Single swaps in a minibinder against a Pseudomonadota stress responsive protein

The target was a stress responsive protein from Pseudomonadota, possibly one domain of it: MILHIVLFTFKDGYSWQSPAALTAEAKSKDHPSHIQEIIAWMTGRNISDRDIAADFAVAGVFTDQAALQRYRVDPDHHVGATLWAKIATWQIIDIDLSADSCGVEGFHALMAVDSDSQD

The starting design was a 78-residue minibinder: QRRRMRELTEREEILLDLISDALAYLYENDGYDFSSESLWAEMKRVAEEAGKERYVPGSLEEAERAVEELWRELSEWL

Co-folded model of the target and the binder:
């Protein structure tokens, strides 16, 4: 499985006060409703006050590189990518979750904690 | 050193802005189910308000090609 993470940083003149930023965020949150390749998904705004912090993060889990490539060329992703490209720059990282150097046990525990544990 | 998305020309940046603004409007009002014709029409409306009509593709086919090229570029970097 591949973990795809994107960190967005606003260009000069854009912020969470910008309507364009709210629209881009909303489209990012909506991707799982339209893109079948997405196994798991999260978005979030930065809360750090450090100068090196990004402004927004997206993380998605995909079966493999082929699924991630189908996601990249999906028409719904094109819309989101275009909205973000106007207002932000970004950095990406793709992580092979099956690699021996990858520690996923703690991450799964955080995401899955208590969804149905009181059965 | 890592490769980075190429810098866009001024014309390409203006076109990106027009497409993005048109998509924002269509997404907010029509959702994800819009046509190339409605996108091109909205690009023209946005450009008229901004005084940038000269940057809008002059035909539907030219608009479709411009949007497809932008999306191809973005899919390589995002």
């Amino acid at each position: 499985m591949i973990l795809h993470i994107v960190l967005f940083t606003f260009k000069d003149g854009y912020s969470w006060q910008s309507p364009a930023a709210l629209t881009a965020e909303a489209k990012s949150k909506d991707h799982p409703s339209h893109i079948q390749e997405i196994i798991a998904w999260m978005t979030g705004r930065n809360i750090s006050d450090r100068d090196i912090a990004a402004d927004f993060a997206v993380a998605g889990v995909f079966t493999d590189q082929a699924a991630l490539q189908r996601y990249r060329v999906d028409p719904d992703h094109h819309v989101g990518a275009t909205l973000w490209a106007k207002i932000a720059t970004w950095q990406i990282i793709d992580i092979d979750l099956s690699a021996d150097s990858c520690g996923v046990e703690g991450f799964h525990a955080l995401m899955a904690v208590d969804s149905d544990s009181q059965d | 050193q890592r490769r980075r998305m190429r810098e866009l020309t001024e014309r390409e940046e203006i076109l990106l802005d027009l497409i993005s603004d048109a998509l924002a409007y269509l997404y907010e009002n029509d959702g994800y189910d819009f046509s190339s014709e409605s996108l091109w029409a909205e690009m023209k409306r946005v450009a008229e308000e901004a005084g940038k009509e000269r940057y809008v593709p002059g035909s539907l086919e030219e608009a479709e090609r411009a949007v497809e090229e932008l999306w191809r570029e973005l899919s390589e970097w995002l």

All structures were generated by a model and all effects on binding were computed from them, with nothing measured.

The binder's first and third helices lay against a target helix carrying Val79, Ala81, Thr82, Ala85 and Lys86. The first helix also reached the target's Thr23, Lys27 and Asp30, while the binder's tail met strand residues His4, Val6, Phe8 and Trp90. Each design made one swap in the parent, meaning the best design so far, and was compared with it.

The first design made the swap L78Y in the binder's tail. Leu78 had packed against the target's Val6, Phe8, His77, Ala81 and Trp90, with a backbone hydrogen bond to His4. Adding L78Y was predicted to weaken binding, so the parent stayed. Tyrosine kept only His77, Ala81 and Trp90, suggesting that its rigid, polar-tipped ring could not settle into the hydrophobic pocket by Val6 and Phe8.

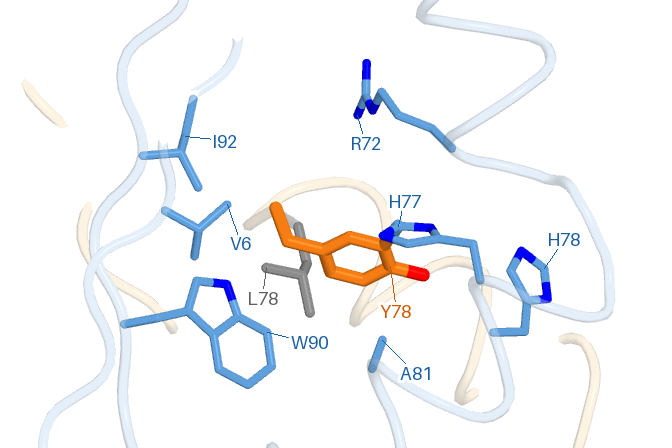
L78Y near the target's Val6, His77, Ala81 and Trp90, with the old side chain gray, the new one orange and target residues blue. Throughout, dashed lines are the polar contacts of just the one model drawn; only those that persist from model to model count as bonds in the text.

S20Y replaced a first-helix serine that hydrogen-bonded to the backbone of the target's Thr82 and touched Lys86. Per the model, it probably impaired recognition severely, and it was dropped. No reliable bound arrangement emerged. A serine this close to the target's backbone likely left no room for a ring.

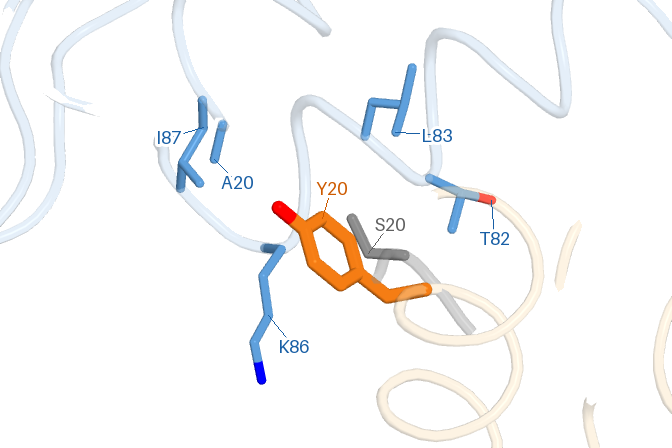
S20Y with the target's Thr82, Leu83 and Lys86.

Binder Leu16, on the same helix, rested against the target's Ala85 and Lys86. L16V was tried; binding dropped, per the model, and the parent stood. Valine retained both partners, but binder Asp17 lost touch with target Lys86. The shorter, beta-branched side chain may have fitted less snugly, and it is also less suited to a helix.

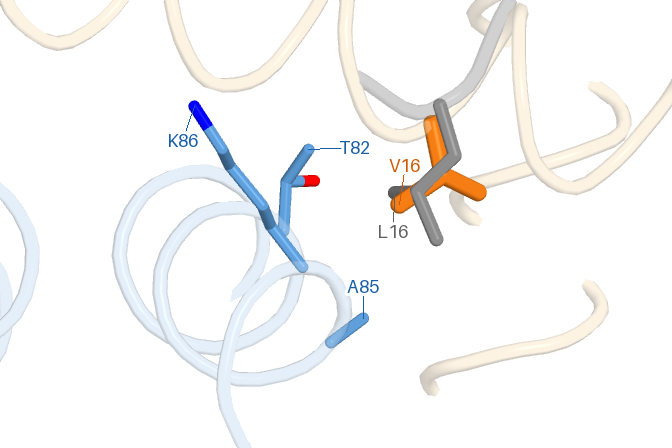
L16V with the target's Thr82, Ala85 and Lys86.

D21T changed the binder aspartate that formed a salt bridge with target Lys86. Adding it was expected to make binding much weaker, and it was not kept. Threonine hydrogen-bonded to the lysine and binder Asp17 took over the salt bridge, but the binder's Ser20 and Glu28 lost their hydrogen bonds to target Thr82 and Thr23. A charge at position 21 apparently held the helix in a way that one at 17 could not.

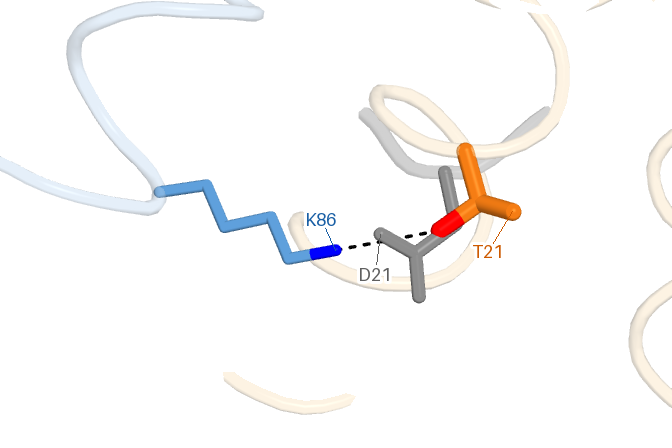
D21T with the target's Lys86.

On the binder's third helix, S75Y replaced a serine lying against target Arg72. In the model, recognition probably suffered badly, so serine stayed. Tyrosine only grazed Arg72, binder Leu78 lost target His4 and Val6, and binder Tyr27 lost its hydrogen bond to target Asp30. The ring's bulk may have disturbed how the binder was seated.

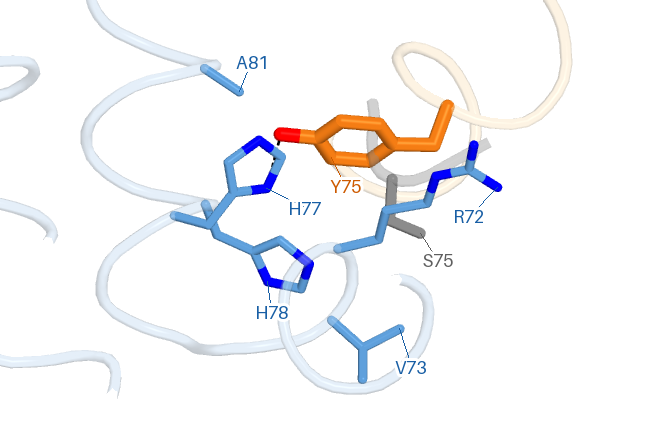
S75Y with the target's Arg72, Val73 and His78.

Binder Leu74 nestled among the target's Ala81, Thr82, Ala85 and Trp90. L74V was tried; modelled binding fell sharply, and the swap was discarded. Valine reached only the two alanines, and the binder's first helix lost some packing against target Lys86 and rearranged around Thr82. Alanines leave a hollow for a partner to fill, and valine was probably too short for this one.

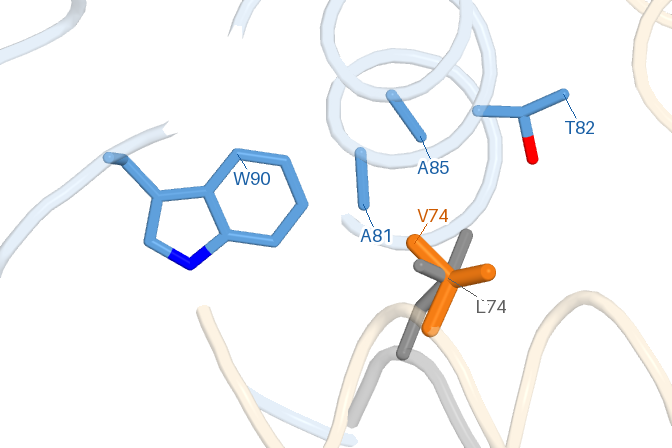
L74V with the target's Ala81, Thr82, Ala85 and Trp90.

D17S altered a binder aspartate that leaned on target Lys86 without forming a salt bridge. Adding D17S was predicted to tighten binding, and this design became the parent. Serine touched the same lysine, so the contacts did not explain the gain. Possibly a second acid was surplus where binder Asp21 already paired with that charge.

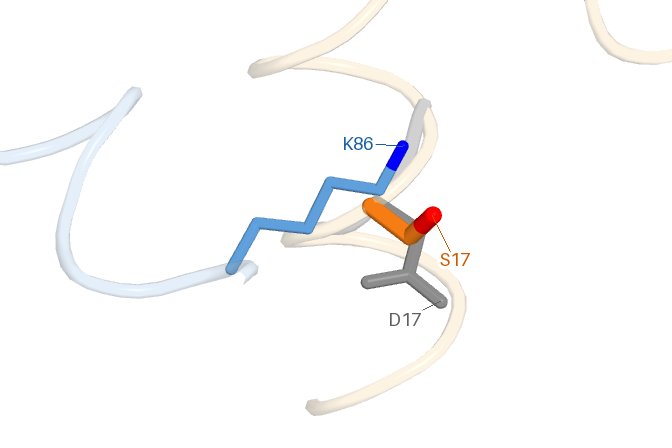
D17S with the target's Lys86.

I19F replaced a binder isoleucine that packed against target Thr82. Per the model, it probably did serious harm to recognition, and the parent was retained. Phenylalanine still met Thr82, and binder Ser75 even gained hydrogen bonds to the target's His78 and Arg72 backbone. These contacts gave no reason for the loss, though the ring may have crowded the binder's own helices.

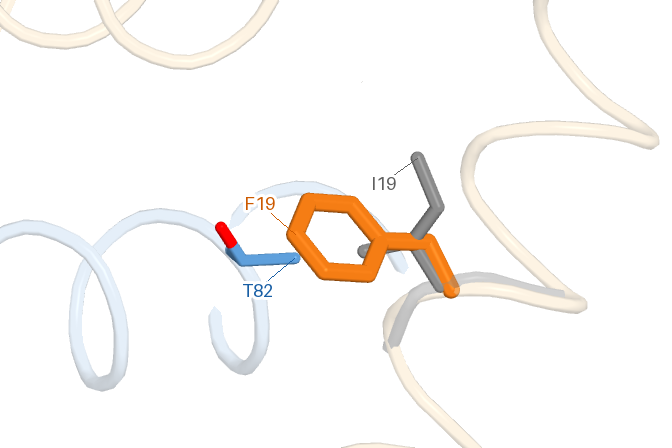
I19F with the target's Thr82.

Binder Tyr27 lay against target Lys27 and hydrogen-bonded to Asp30. Y27F was tried; binding rose, per the model, and the swap joined D17S in the parent. Phenylalanine packed against the target's Thr23, Ala26 and Lys27. Without a hydroxyl, the ring perhaps settled better on their methyl and methylene groups. That seemingly outweighed losing the hydrogen bond, along with binder Leu74's contact with target Trp90 and binder Leu78's bond to target His4.

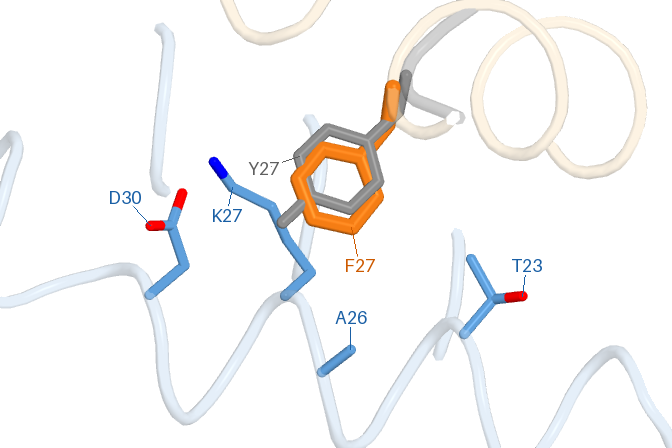
Y27F with the target's Thr23, Ala26, Lys27 and Asp30.

L74F returned to binder Leu74, which now touched the target's Ala81, Thr82 and Ala85. Adding it was expected to weaken binding, so leucine stayed. Phenylalanine kept those partners and reached Trp90, while binder Tyr32 traded target Asp76 for hydrogen bonds to Asp30 and His34. The added contacts did not account for the decline. Taken with L74V, the result suggested a hollow sized for leucine.

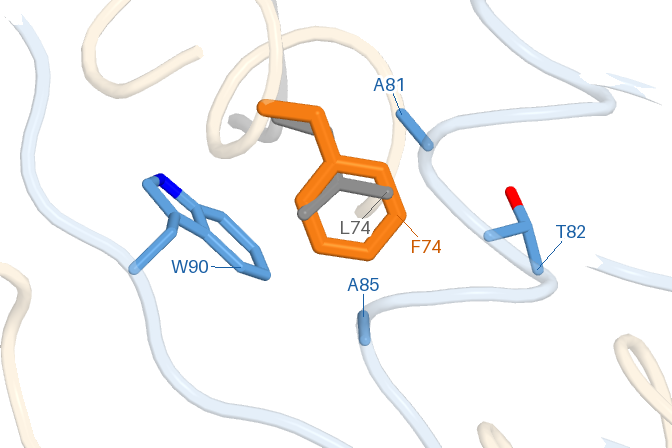
L74F with the target's Ala81, Thr82, Ala85 and Trp90.

D21W revisited the binder's salt bridge to target Lys86. According to the model, recognition was probably impaired heavily, and the swap was set aside. The binder could not be placed with any confidence. Like threonine, tryptophan removed the negative charge, the likely shared cause, and its bulk may have added a clash.

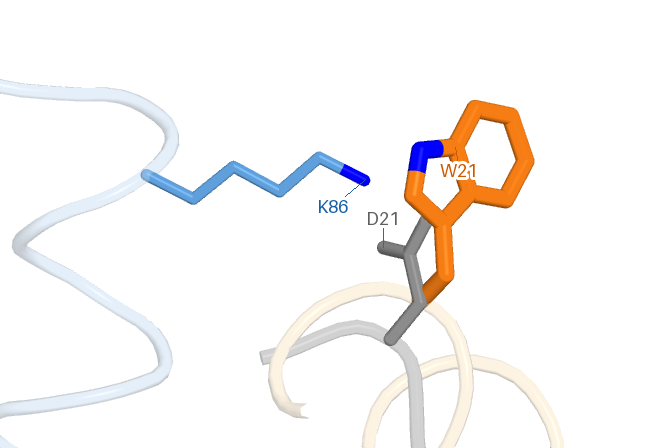
D21W with the target's Lys86.

L16F, at the binder leucine beside target Ala85 and Lys86, was tried next; predicted binding dropped steeply, and the parent held. Phenylalanine extended to target Thr82 and new hydrogen bonds appeared elsewhere, but binder Ile19 lost Thr82 and binder Leu74 lost Ala85. The ring seemed to displace its neighbours. With valine also worse, leucine looked the best fit here.

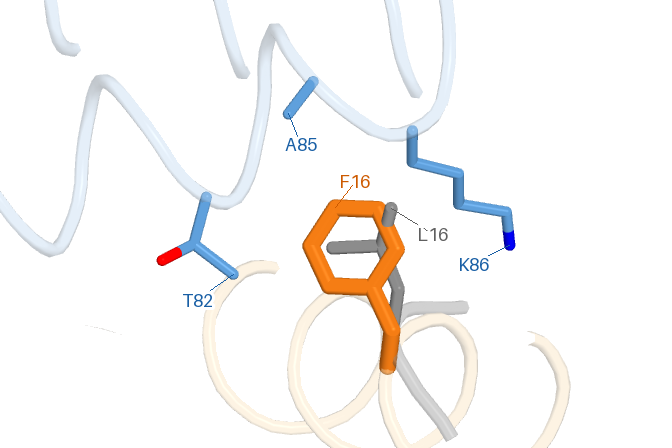
L16F with the target's Thr82, Ala85 and Lys86.

S75A trimmed binder Ser75, which by then touched target Arg72 and Val73. Adding it was predicted to make little difference, and it was not carried forward. Alanine kept Arg72, and binder Leu78 regained its backbone bond to target His4. Set beside S75Y, this implied that small size mattered more than the hydroxyl.

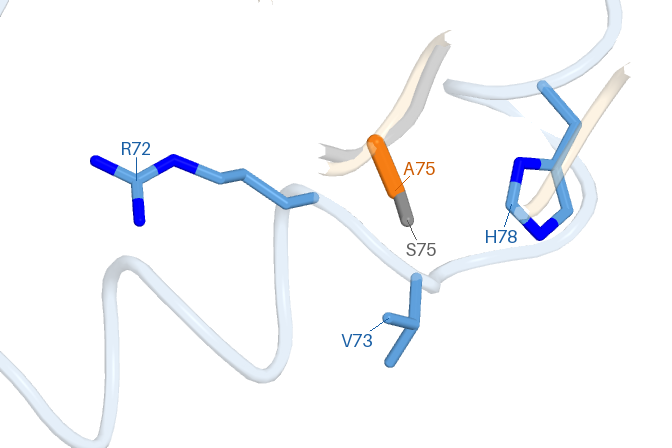
S75A with the target's Arg72, Val73 and His78.

L78I changed the tail leucine, still among the target's Val6, Phe8, His77, Ala81 and Trp90. Per the model, it probably left recognition intact, and the parent was unchanged. Isoleucine gave up His77 and Ala81 but held Val6, Phe8 and Trp90, and binder Leu74 recovered its contact with Trp90. Staying against the hydrophobic strand residues appeared to be enough.

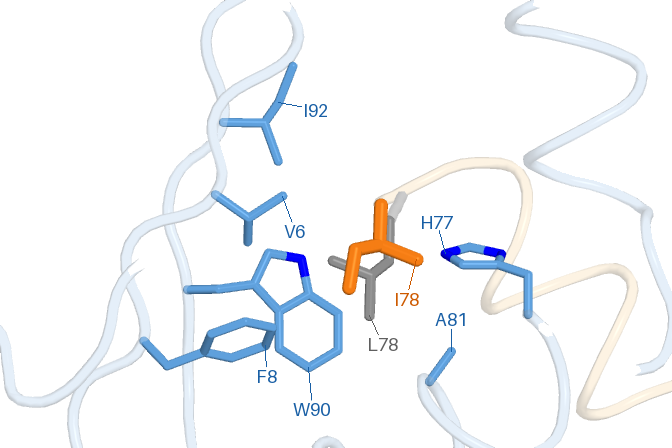
L78I with the target's Val6, Phe8, Ala81 and Trp90.

Binder Tyr32, in a loop, rested on the target's Pro75 and Asp76. Y32N was tried; binding rose, per the model, giving a new parent with D17S, Y27F and Y32N. Asparagine faced a different patch, hydrogen-bonding to the target's Lys27, Asp30 and His34. Its compact amide can both donate and accept hydrogen bonds, which likely suited this mix of charged and polar groups.

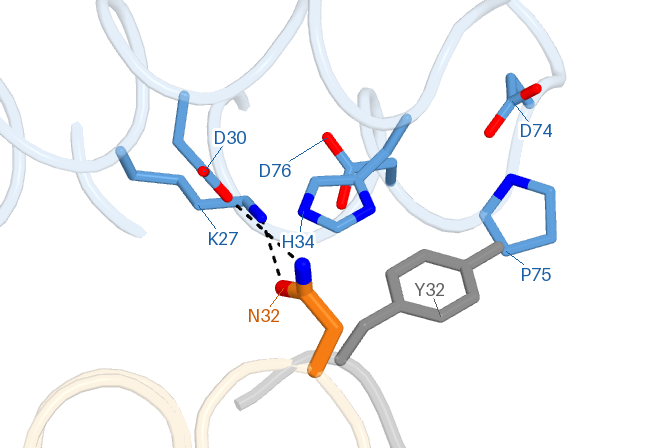
Y32N with the target's Lys27, Asp30, His34, Pro75 and Asp76.

L78M replaced binder Leu78, now in contact with target Val6, Phe8, Ala81 and Trp90. Adding it was expected to leave binding about the same, so leucine remained. Methionine kept all but Val6. Like isoleucine and unlike tyrosine, it still reached Phe8, consistent with a pocket that accepted nonpolar, non-aromatic side chains of several shapes.

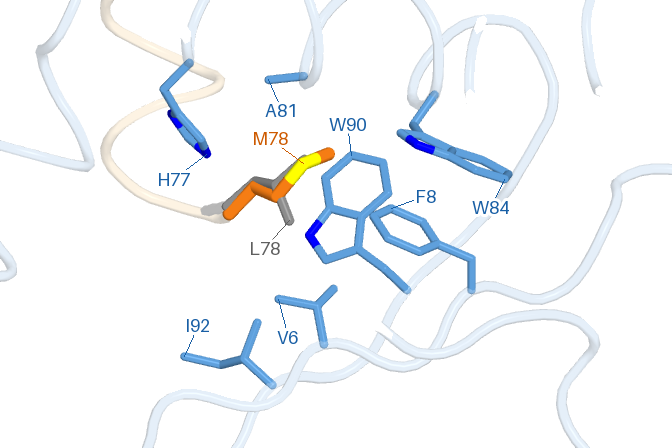
L78M with the target's Val6, Phe8, Ala81 and Trp90.

F27W enlarged the binder ring lying over the target's Thr23, Ala26, Lys27 and Asp30. In the model, recognition was probably preserved, with no gain to carry forward. Tryptophan touched the same residues, suggesting that the patch had room for a larger ring but nothing more to offer it.

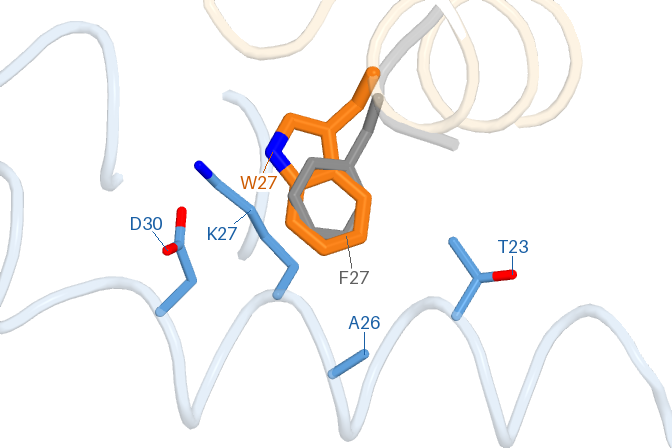
F27W with the target's Thr23, Ala26, Lys27 and Asp30.

The best design overall carried D17S, Y27F and Y32N. It was predicted to bind far better than the start, with a confidently modelled interface: QRRRMRELTEREEILLSLISDALAYLFENDGNDFSSESLWAEMKRVAEEAGKERYVPGSLEEAERAVEELWRELSEWL

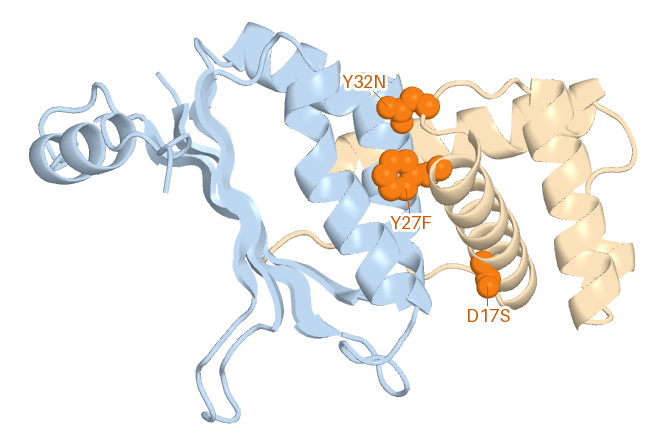
The whole final complex, with the target pale blue, the binder pale orange and the side chains that differ from the start as orange spheres.

Against this target, the predictions favored a close fit along the helix bearing Ala81, Thr82, Ala85 and Lys86. On the binder, that meant leucines at 16 and 74, isoleucine at 19, a small serine at 20, and Asp21 paired with target Lys86, with serine preferred to a second acid at 17. Near the target's Thr23 to His34, they favored phenylalanine or tryptophan at binder position 27 and asparagine at 32. Binder position 75 did best when small, and 78 accepted leucine, isoleucine or methionine against target Phe8 and Trp90. The predictions argued against removing the charge at binder position 21, shortening either helical leucine at 16 or 74, or placing aromatic rings at 16, 19, 20, 21, 74, 75 or 78, even where a ring brought new contacts.